Tuning an antibody against a ThiamineS protein

The target was a ThiamineS protein from Pseudomonadota. Its binding site spanned several strands, a short helical stretch and the surrounding loops, mixing hydrophobic side chains with arginines.

The target sequence: MRKKGNSMQQLTVIVPPSIRPYVGGQSRITVEAQTVREALGAMSAKSAQLKEHLFDTKGEINRFVRIFVNGRPVPLGSRGDEAVENGAEIAVVLALAGG

The starting binder, an antibody Fv: VH: QVQLVQSGAEVKKPGSSVKVSCKASGGSLINYAIGWVRQAPGQGLEWVGSVIAISGTANYARKFQGRVTITADKSSNIAYMELTSLRFEDTAVYYCARQLVFETFDGSLEPSSEFEVWGQGTTVTVSS VL: QSALTQPPSASGSPGQSVTISCTGTYNDIGYYDYVSWYQQHAGKVPKLMIFEVSKRPSGVPDRFSGSKSGNTASLTVSGLQAEDEADYYCSSIDANTGHVVFGGGTKLTVL

In silico complex, binder last:
């Protein structure tokens, strides 16, 4: 039960202006998550449009999304499944002409 | 099926200027950047600079700073590169090529490094 | 002068694998995963073969693969064919300047 063991961990997702309308206009969103993928999933859970920006049709992180954890780039091709530390900041960078 | 079509070959004298055009068809440039890459005869690829179409922000390789202006006309879907004070060493094929543009958390725009869509190239010959 | 170092030439026989290196610094290769590789046949426009270190655009055969370790990126061409004879260039972005940088190019000869 990976979610139960880690549901108290909080991560901050930092998003660019273009997708803030999908998250109530916020630039920083706190979510309960253990990984980058879980954080992005939690942030986009209520918006199919945001989910389409962040994930491809296979459920993998979209190629037009770039992710930084605590200022360091996450390798492209990573599924975003590795655990991140509690309180980590996940910056999302998105292509204007995605997809 | 975006295509980039460049203006024709140019023969210029040293000290003059050249302005090369790059027209996109099959798609708008507004959400992209246009980079310019040149190749002198028998030499490698060299980045000249790029412009982000939506903002007009340009970035130039240090070597060309002060001699190059790269612009995009969003309404006509044409990008331009103008190179002034031409030297014999500026003889090259000049390519335009499209880059993705990424938006960071503070709204800053950054072009990607890769160029997937290329123009056919414009030969500029600097000769007396 | 190129910011990224490639061997000036490489060669292999049909069916073999050849690996071309591209060495830079932490700021241009190590920091980002934005390495690209271009193939250029004589007299032709460059063609993107690999982007984001290891991804292939549509239409590029899977015998072209890319990888990165530290400050060195690599292009591997397996199952070498006569039409693979071309010049190959790596590129990336310098994290400090945002400038696109190219390697000096590698002439691949198929023997």
């Amino acid at each position: 039960m990976r979610k139960k063991g880690n549901s108290m961990q909080q991560l901050t997702v930092i998003v660019p202006p273009s997708i803030r309308p999908y998250v109530g206009g916020q630039s920083r969103i706190t979510v309960e998550a253990q990984t980058v993928r879980e954080a992005l999933g939690a942030m986009s859970a209520k918006s199919a449009q945001l989910k389409e920006h962040l994930f491809d049709t296979k459920g993998e992180i979209n190629r037009f999304v770039r992710i930084f954890v605590n200022g360091r780039p996450v390798p492209l091709g990573s599924r975003g499944d590795e655990a991140v530390e509690n309180g980590a900041e996940i910056a999302v960078v998105l292509a204007l002409a995605g997809g | 099926q975006v295509q980039l079509v460049q203006s024709g070959a140019e023969v210029k004298k040293p000290g003059s200027s050249v302005k090369v055009s790059c027209k996109a068809s099959g798609g708008s440039l507004i959400n992209y950047a246009i980079g310019w890459v040149r190749q002198a005869p028998g030499q490698g690829l060299e980045w000249v600079g790029s412009v982000i179409a939506i903002s007009g922000t340009a970035n130039y390789a240090r070597k060309f700073q002060g001699r190059v202006t790269i612009t995009a006309d969003k309404s006509s879907n044409i990008a331009y590169m103008e190179l002034t004070s031409l030297r014999f060493e500026d003889t090259a094929v000049y390519y335009c090529a499209r880059q993705l543009v990424f938006e960071t958390f503070d709204g800053s725009l950054e072009p990607s490094s890769e160029f997937e869509v290329w123009g056919q190239g414009t030969t500029v010959t600097v000769s007396s | 002068q190129s910011a990224l170092t490639q061997p000036p030439s490489a060669s292999g026989s049909p069916g073999q694998s050849v690996t071309i290196s591209c060495t830079g610094t932490y700021n241009d290769i190590g920091y980002y995963d934005y390495v690209s590789w271009y193939q250029q046949h004589a007299g032709k426009v460059p063609k993107l073969m690999i982007f984001e270190v290891s991804k292939r655009p549509s239409g590029v055969p899977d015998r072209f693969s890319g990888s990165k370790s530290g400050n060195t990126a690599s292009l591997t061409v397996s199952g070498l064919q006569a039409e693979d004879e071309a010049d190959y260039y790596c590129s990336s972005i310098d994290a400090n300047t945002g400038h696109v940088v190219f390697g000096g190019g590698t002439k691949l000869t198929v023997l």

Binder residues carry H: for the heavy chain or L: for the light chain, target residues have no prefix, and numbering is sequential along each chain. All structures and changes in binding came from computation, not measurement. Each mutant was built on the baseline, meaning the best design so far.

At the start, CDR-H3 lay along the target's C-terminal stretch, with backbone hydrogen bonds joining H:V101 to L96 and H:E103 to L94. The light chain covered the neighboring surface around R63, R66, F68 and L76.

The first mutant, bearing H:N31I, H:I54V, H:F105W and H:S112P, was predicted to stick to the target about as well as the baseline. In CDR-H3, the larger H:W105 kept the contact with I14 and also reached A91 and V93. H:I31 in CDR-H1 touched L96 and A97 as the asparagine had, while the other two positions lost faint contacts. Elsewhere, salt bridges formed to R66, but H:L109 left L96. Gains and losses may have canceled, and the set was not kept.

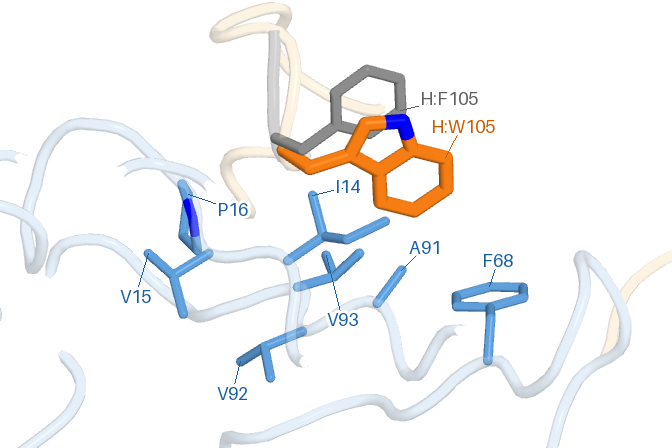
H:F105W near target residues including I14, A91 and V93, with the old side chain in gray, the new one in orange and the target's residues in blue. In every panel, a dashed line is a polar contact in that particular model; the text counts only contacts that most of the models share.

Honestly, the H:F105Y mutant looked like a wash in the prediction. Tyrosine rested on I14 just as phenylalanine had, and its backbone still hydrogen-bonded to R20. The added hydroxyl found no evident partner, and phenylalanine stayed.

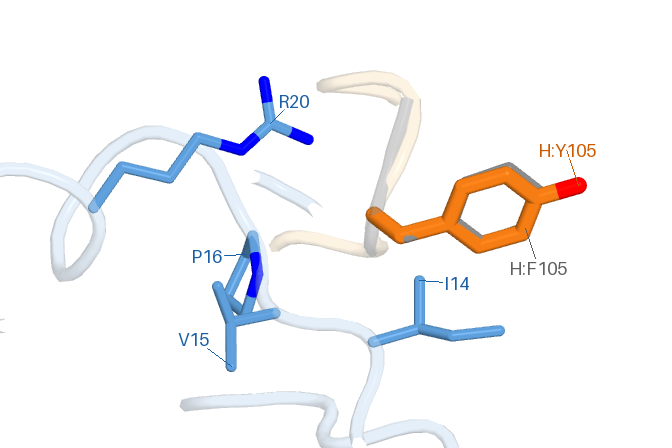
H:F105Y beside target residues I14, V15, P16 and R20.

Against the baseline, H:Y32D was predicted to leave binding essentially unchanged. This CDR-H1 tyrosine had leaned on A97, which the shorter aspartate only grazed. That contact was apparently worth little, and the baseline stood.

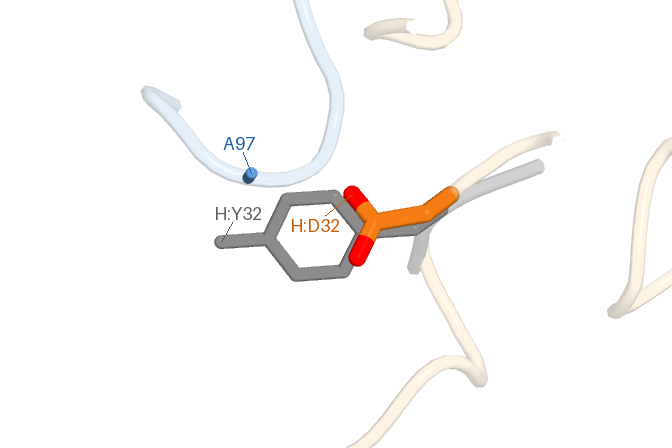
H:Y32D next to target residue A97.

L:K55R, in CDR-L2, seemed to help predicted binding. The lysine had made no lasting contact, whereas the arginine lay against R63. This put two positive charges close together, but arginines can stack their flat guanidinium groups, which may have offset the repulsion. Although H:N31 slipped off A97, this mutant became the baseline.

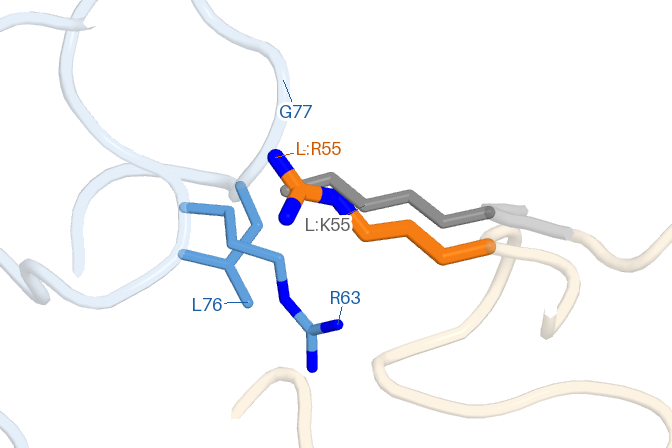
L:K55R with target residues R63, L76 and G77.

In the mutant combining H:F102Y, L:Y31P, L:Y32K and L:F51Y, modeled recognition of the target about equaled the baseline's. H:Y102 in CDR-H3 lost touch with F64. In CDR-L1, proline gave up a hydrogen bond to the G71 backbone and lysine abandoned F68, while framework residue L:Y51 only brushed R63. A new salt bridge from H:E114 to R63 may have helped compensate. None of these mutations was carried forward.

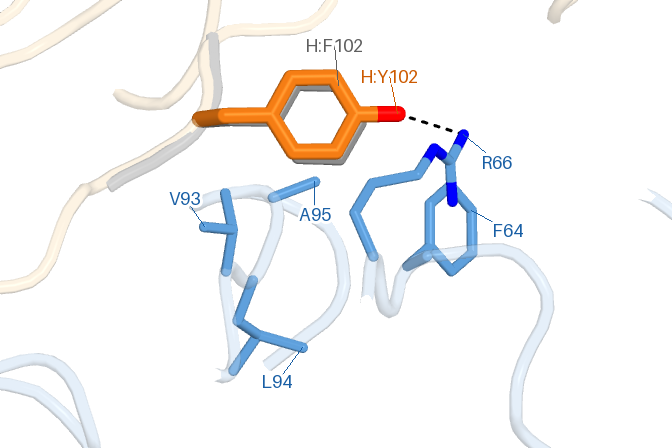
H:F102Y among target residues F64, R66, V93, L94 and A95.

The binder bearing L:Y34L was expected to hold the target less well than the baseline. The CDR-L1 tyrosine had pressed against R66, which leucine hardly reached. An aromatic face suits arginine's flat, charged end, and an aliphatic side chain was probably a poor substitute. The salt bridge from H:E114 to R63 appeared here too, without saving the mutant.

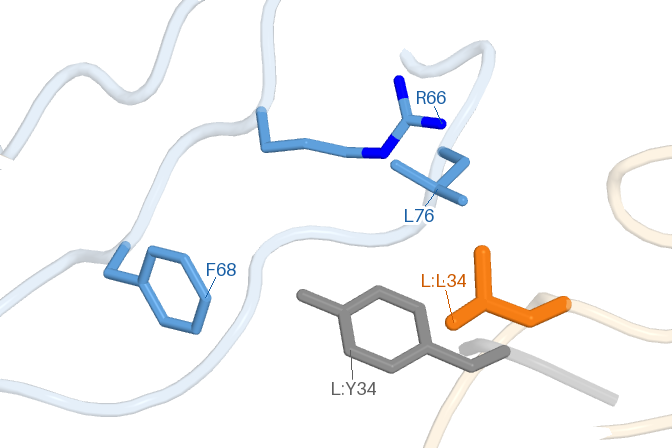
L:Y34L near target residues R66, F68 and L76.

The mutant with H:L100D, H:F102Y, L:Y32H and L:Y34S frankly looked like a large step backward in predicted binding. Both CDR-H3 positions lost F64, L:H32 lost F68, and L:S34 lost R66, with nothing gained elsewhere. Aspartate is an unlikely partner for a phenyl ring, and replacing L:Y34 had already proved costly, but no single mutation could be blamed. The set was discarded.

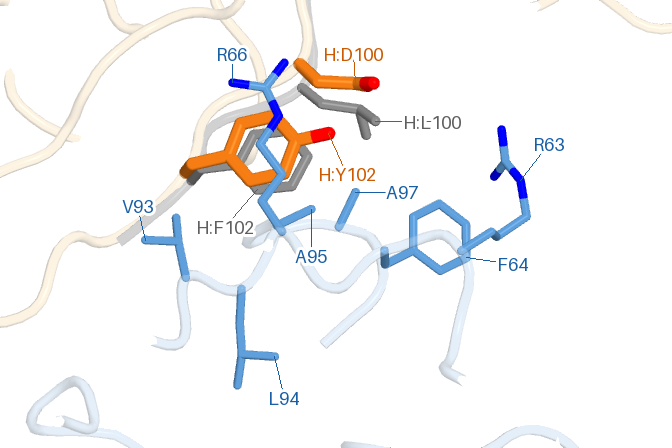
H:F102Y and H:L100D with target residues including F64, R66 and V93.

Compared with the baseline, H:Y32N was predicted to make neither a better nor a poorer binder. Asparagine traded the contact with A97 for glancing ones with G98 and G99. The tyrosine stayed, though a second replacement had now suggested that its ring was dispensable.

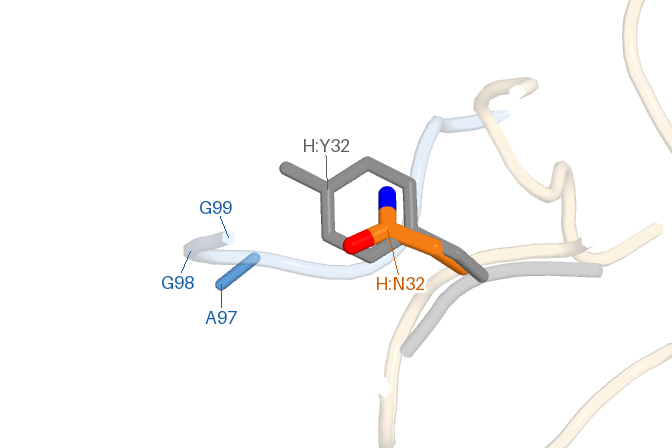
H:Y32N beside target residues A97, G98 and G99.

H:F102W appeared to help binding in the model. Phenylalanine had sat against F64 and R66 and the stretch from V93 to A95. Tryptophan kept all of those neighbors and added V65, so its broader ring system probably filled this largely hydrophobic spot more completely. Elsewhere, H:N31 regained A97 and L:R55 stopped resting on R63. The mutation joined L:K55R in the baseline.

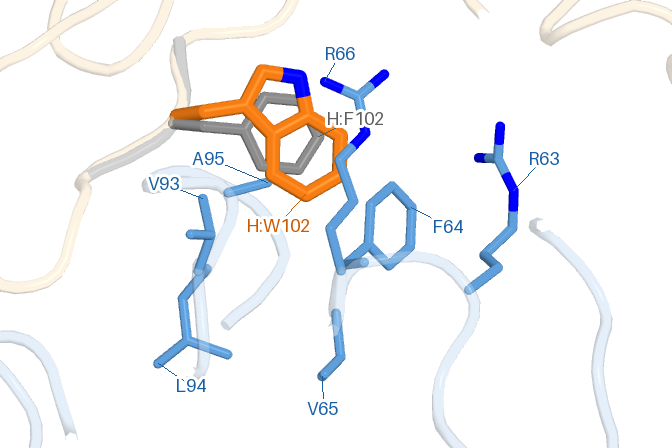
H:F102W among target residues R63 to R66 and V93 to A95.

In the H:G107V mutant, computed recognition of the target was far poorer than in the baseline. This CDR-H3 glycine had only skimmed P17, and valine made fuller contact with it. More contact is not always useful: the branched side chain may have crowded the proline or strained a loop shape that glycine adopts easily. Glycine stayed.

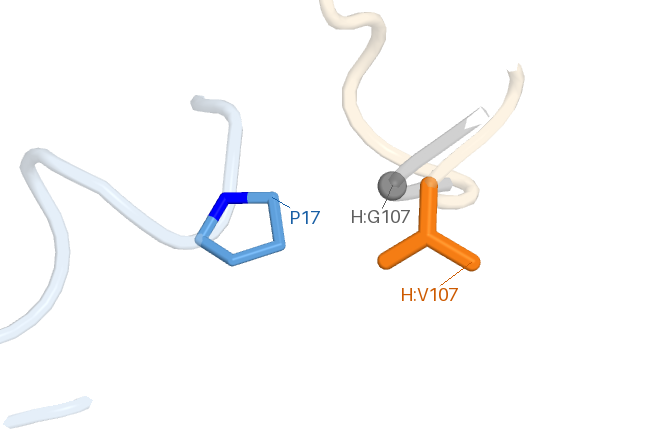
H:G107V next to target residue P17.

The binder carrying H:W102P was predicted to stick far worse than the baseline. It could not be placed reliably on the target, so its contacts were unknown. Proline removed the large ring and restricted the backbone between H:V101 and H:E103, plausibly disturbing their hydrogen bonds as well. Tryptophan was retained.

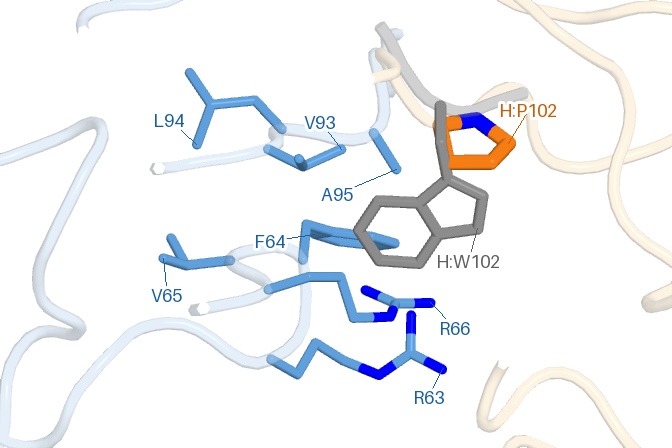
H:W102P with target residues R63 to R66 and V93 to A95.

The mutant combining H:A53V, H:S55N, H:P111A and L:P57S honestly looked like an improvement in the prediction. The first two mutations sat in CDR-H2, the third in CDR-H3 and the fourth in CDR-L2. None of these positions engaged the target consistently before or after, so the contacts did not explain the gain. All four entered the baseline together.

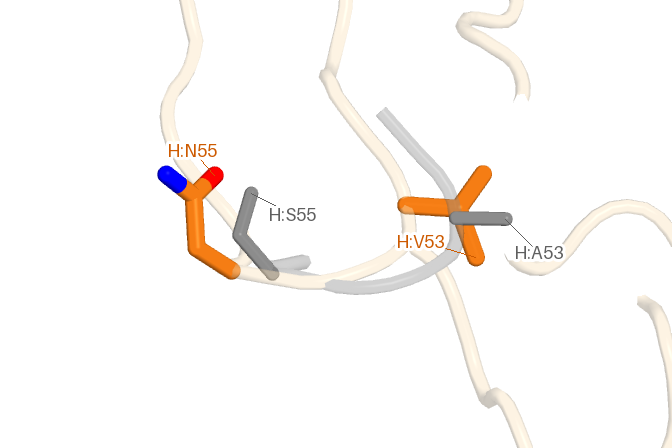
H:A53V and H:S55N, with no target residue close enough to show.

Against this baseline, H:G107S was predicted to give a far poorer binder, and it was dropped. Serine skimmed P17 much as glycine had, so the contacts offered no explanation. Since a small polar residue had failed along with a hydrophobic one, the loop probably needed glycine's backbone freedom or its lack of a side chain.

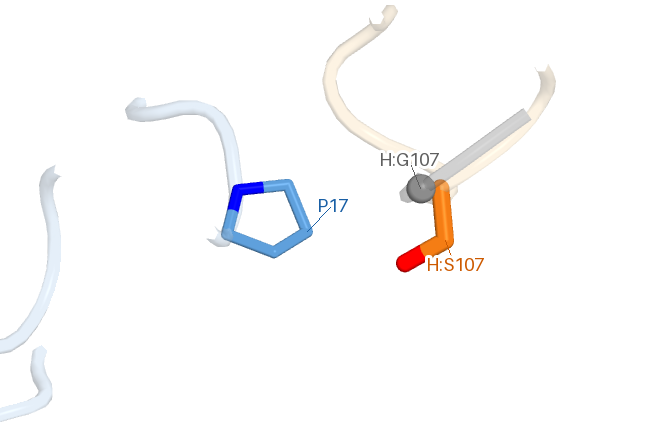
H:G107S beside target residue P17.

Together, H:T104G, H:F105Y, H:F115M and L:S57P seemed not to matter for predicted binding. In CDR-H3, glycine loosened the contact threonine had made with V93, while H:Y105 preserved those with I14 and R20. The other two positions remained out of steady contact. Restoring L:P57 at no net cost hinted that serine there was not essential, though the accompanying mutations could have masked an effect. The baseline stood.

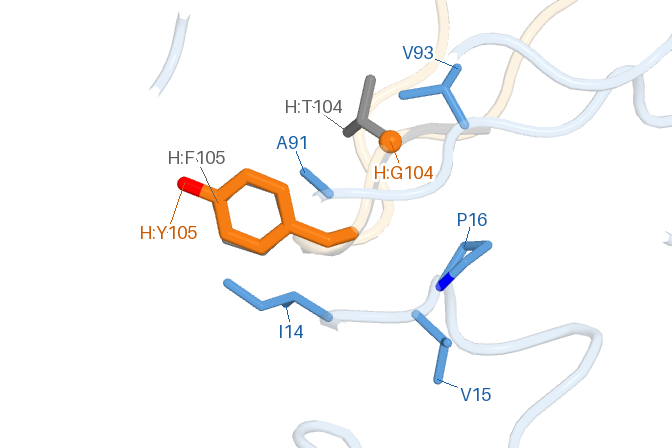
H:F105Y and H:T104G near target residues including I14, P16 and V93.

With H:L109I, modeled recognition of the target fell below the baseline's. The CDR-H3 leucine had nestled against L96, but isoleucine made only marginal contact. The two are equal in size and similarly hydrophobic, so moving the branch closer to the backbone likely spoiled the fit. Leucine was kept.

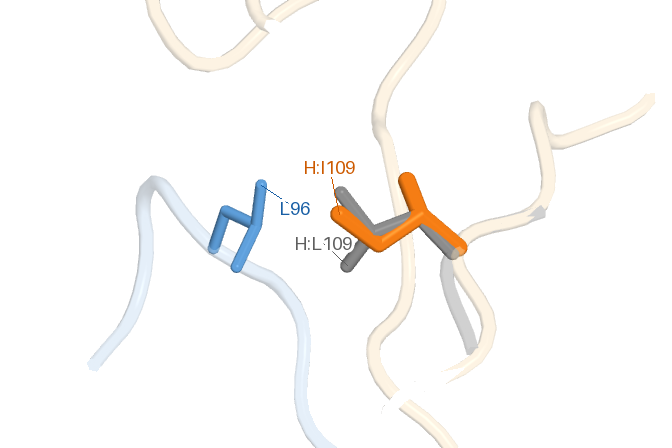
H:L109I next to target residue L96.

The binder bearing L:H99Y was expected to stick about as well as the baseline. Neither histidine nor tyrosine at this CDR-L3 position made a lasting contact with the target, and the mutation was not adopted.

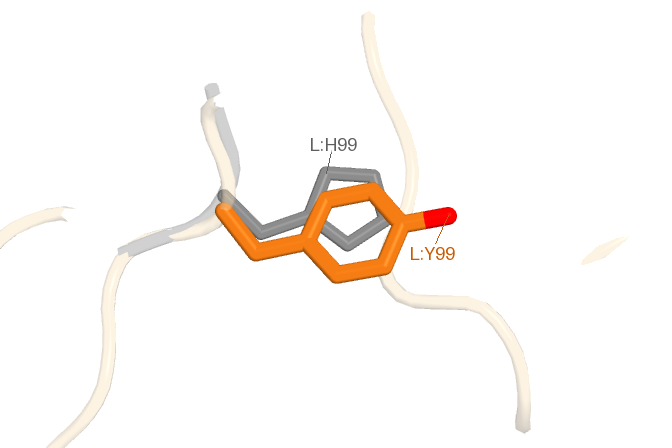
L:H99Y, with no target residue near enough to draw.

The mutant with H:E103L, H:G107I, L:Y34V and L:R55F looked like a major step backward in the prediction, and it yielded no trustworthy bound structure. Leucine could not supply the side-chain hydrogen bonds that H:E103 had made to S18 and its backbone. The set also removed the sensitive glycine, the tyrosine on R66 and the arginine near R63. Any of these might have contributed, and all were rejected.

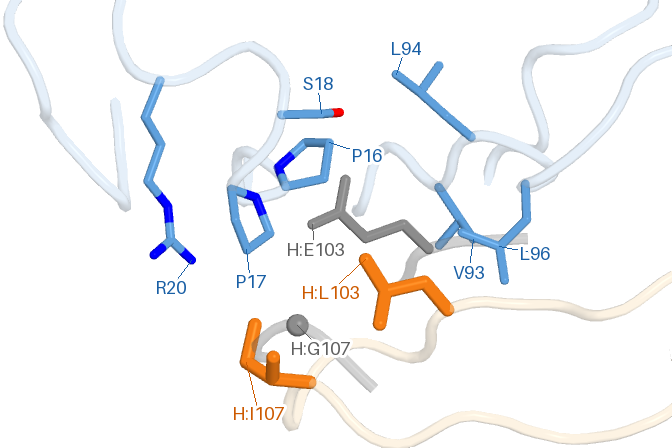
H:E103L and H:G107I with target residues including P17, S18 and L94.

Relative to the baseline, H:E116D was predicted to leave binding about the same. It shortened a CDR-H3 side chain while keeping its charge, and neither version engaged the target steadily. Glutamate stayed.

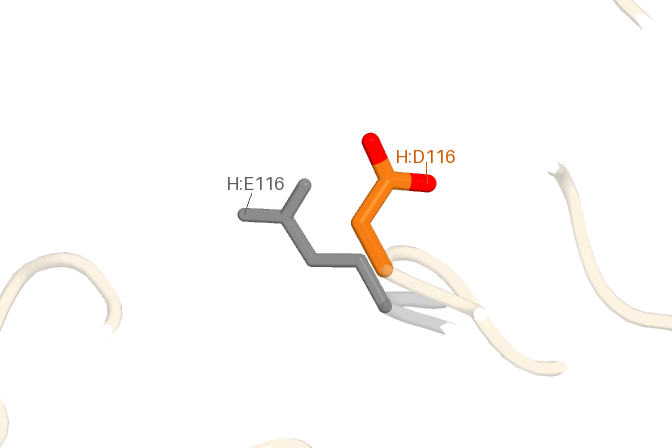
H:E116D, with no target residue within drawing range.

The best design overall carried L:K55R, H:F102W, H:A53V, H:S55N, H:P111A and L:P57S. It was predicted to bind far better than the starting antibody, with a confidently modeled interface.

Its sequence: VH: QVQLVQSGAEVKKPGSSVKVSCKASGGSLINYAIGWVRQAPGQGLEWVGSVIVINGTANYARKFQGRVTITADKSSNIAYMELTSLRFEDTAVYYCARQLVWETFDGSLEASSEFEVWGQGTTVTVSS VL: QSALTQPPSASGSPGQSVTISCTGTYNDIGYYDYVSWYQQHAGKVPKLMIFEVSRRSSGVPDRFSGSKSGNTASLTVSGLQAEDEADYYCSSIDANTGHVVFGGGTKLTVL

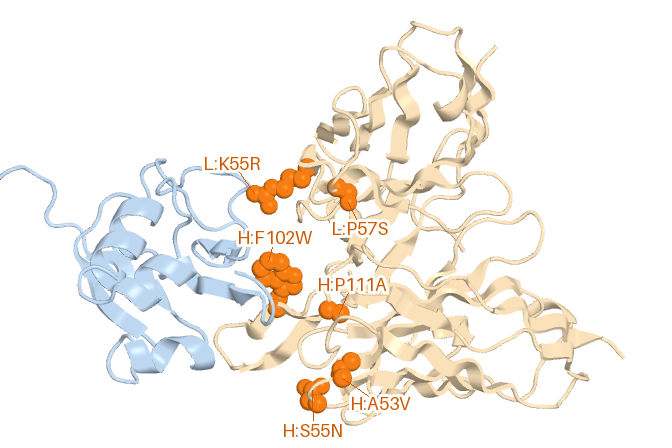
The whole final complex, with the target in pale blue, the binder in pale orange and side chains that differ from the start as orange spheres.

Taken together, the predictions favored a CDR-H3 that paired its backbone with L94 and L96 and set a large aromatic side chain between F64 to R66 and V93 to A95, with H:W102 the best of those tried. Around it, they favored glycine at H:107 and leucine over isoleucine at H:109. The best design also kept hydrophobic H:L100 on F64 and the hydrogen bonds from H:E103 to S18, although neither position was tested alone. On the light chain, the preferred partners for the target's arginines were tyrosine at L:34, against R66, and arginine over lysine at L:55, near R63.

The predictions tolerated smaller polar residues at H:32 and other aromatics at H:105, without rewarding them. What they argued against was proline at H:102, a side chain at H:107, a branch near the backbone at H:109 and the loss of the ring at L:34.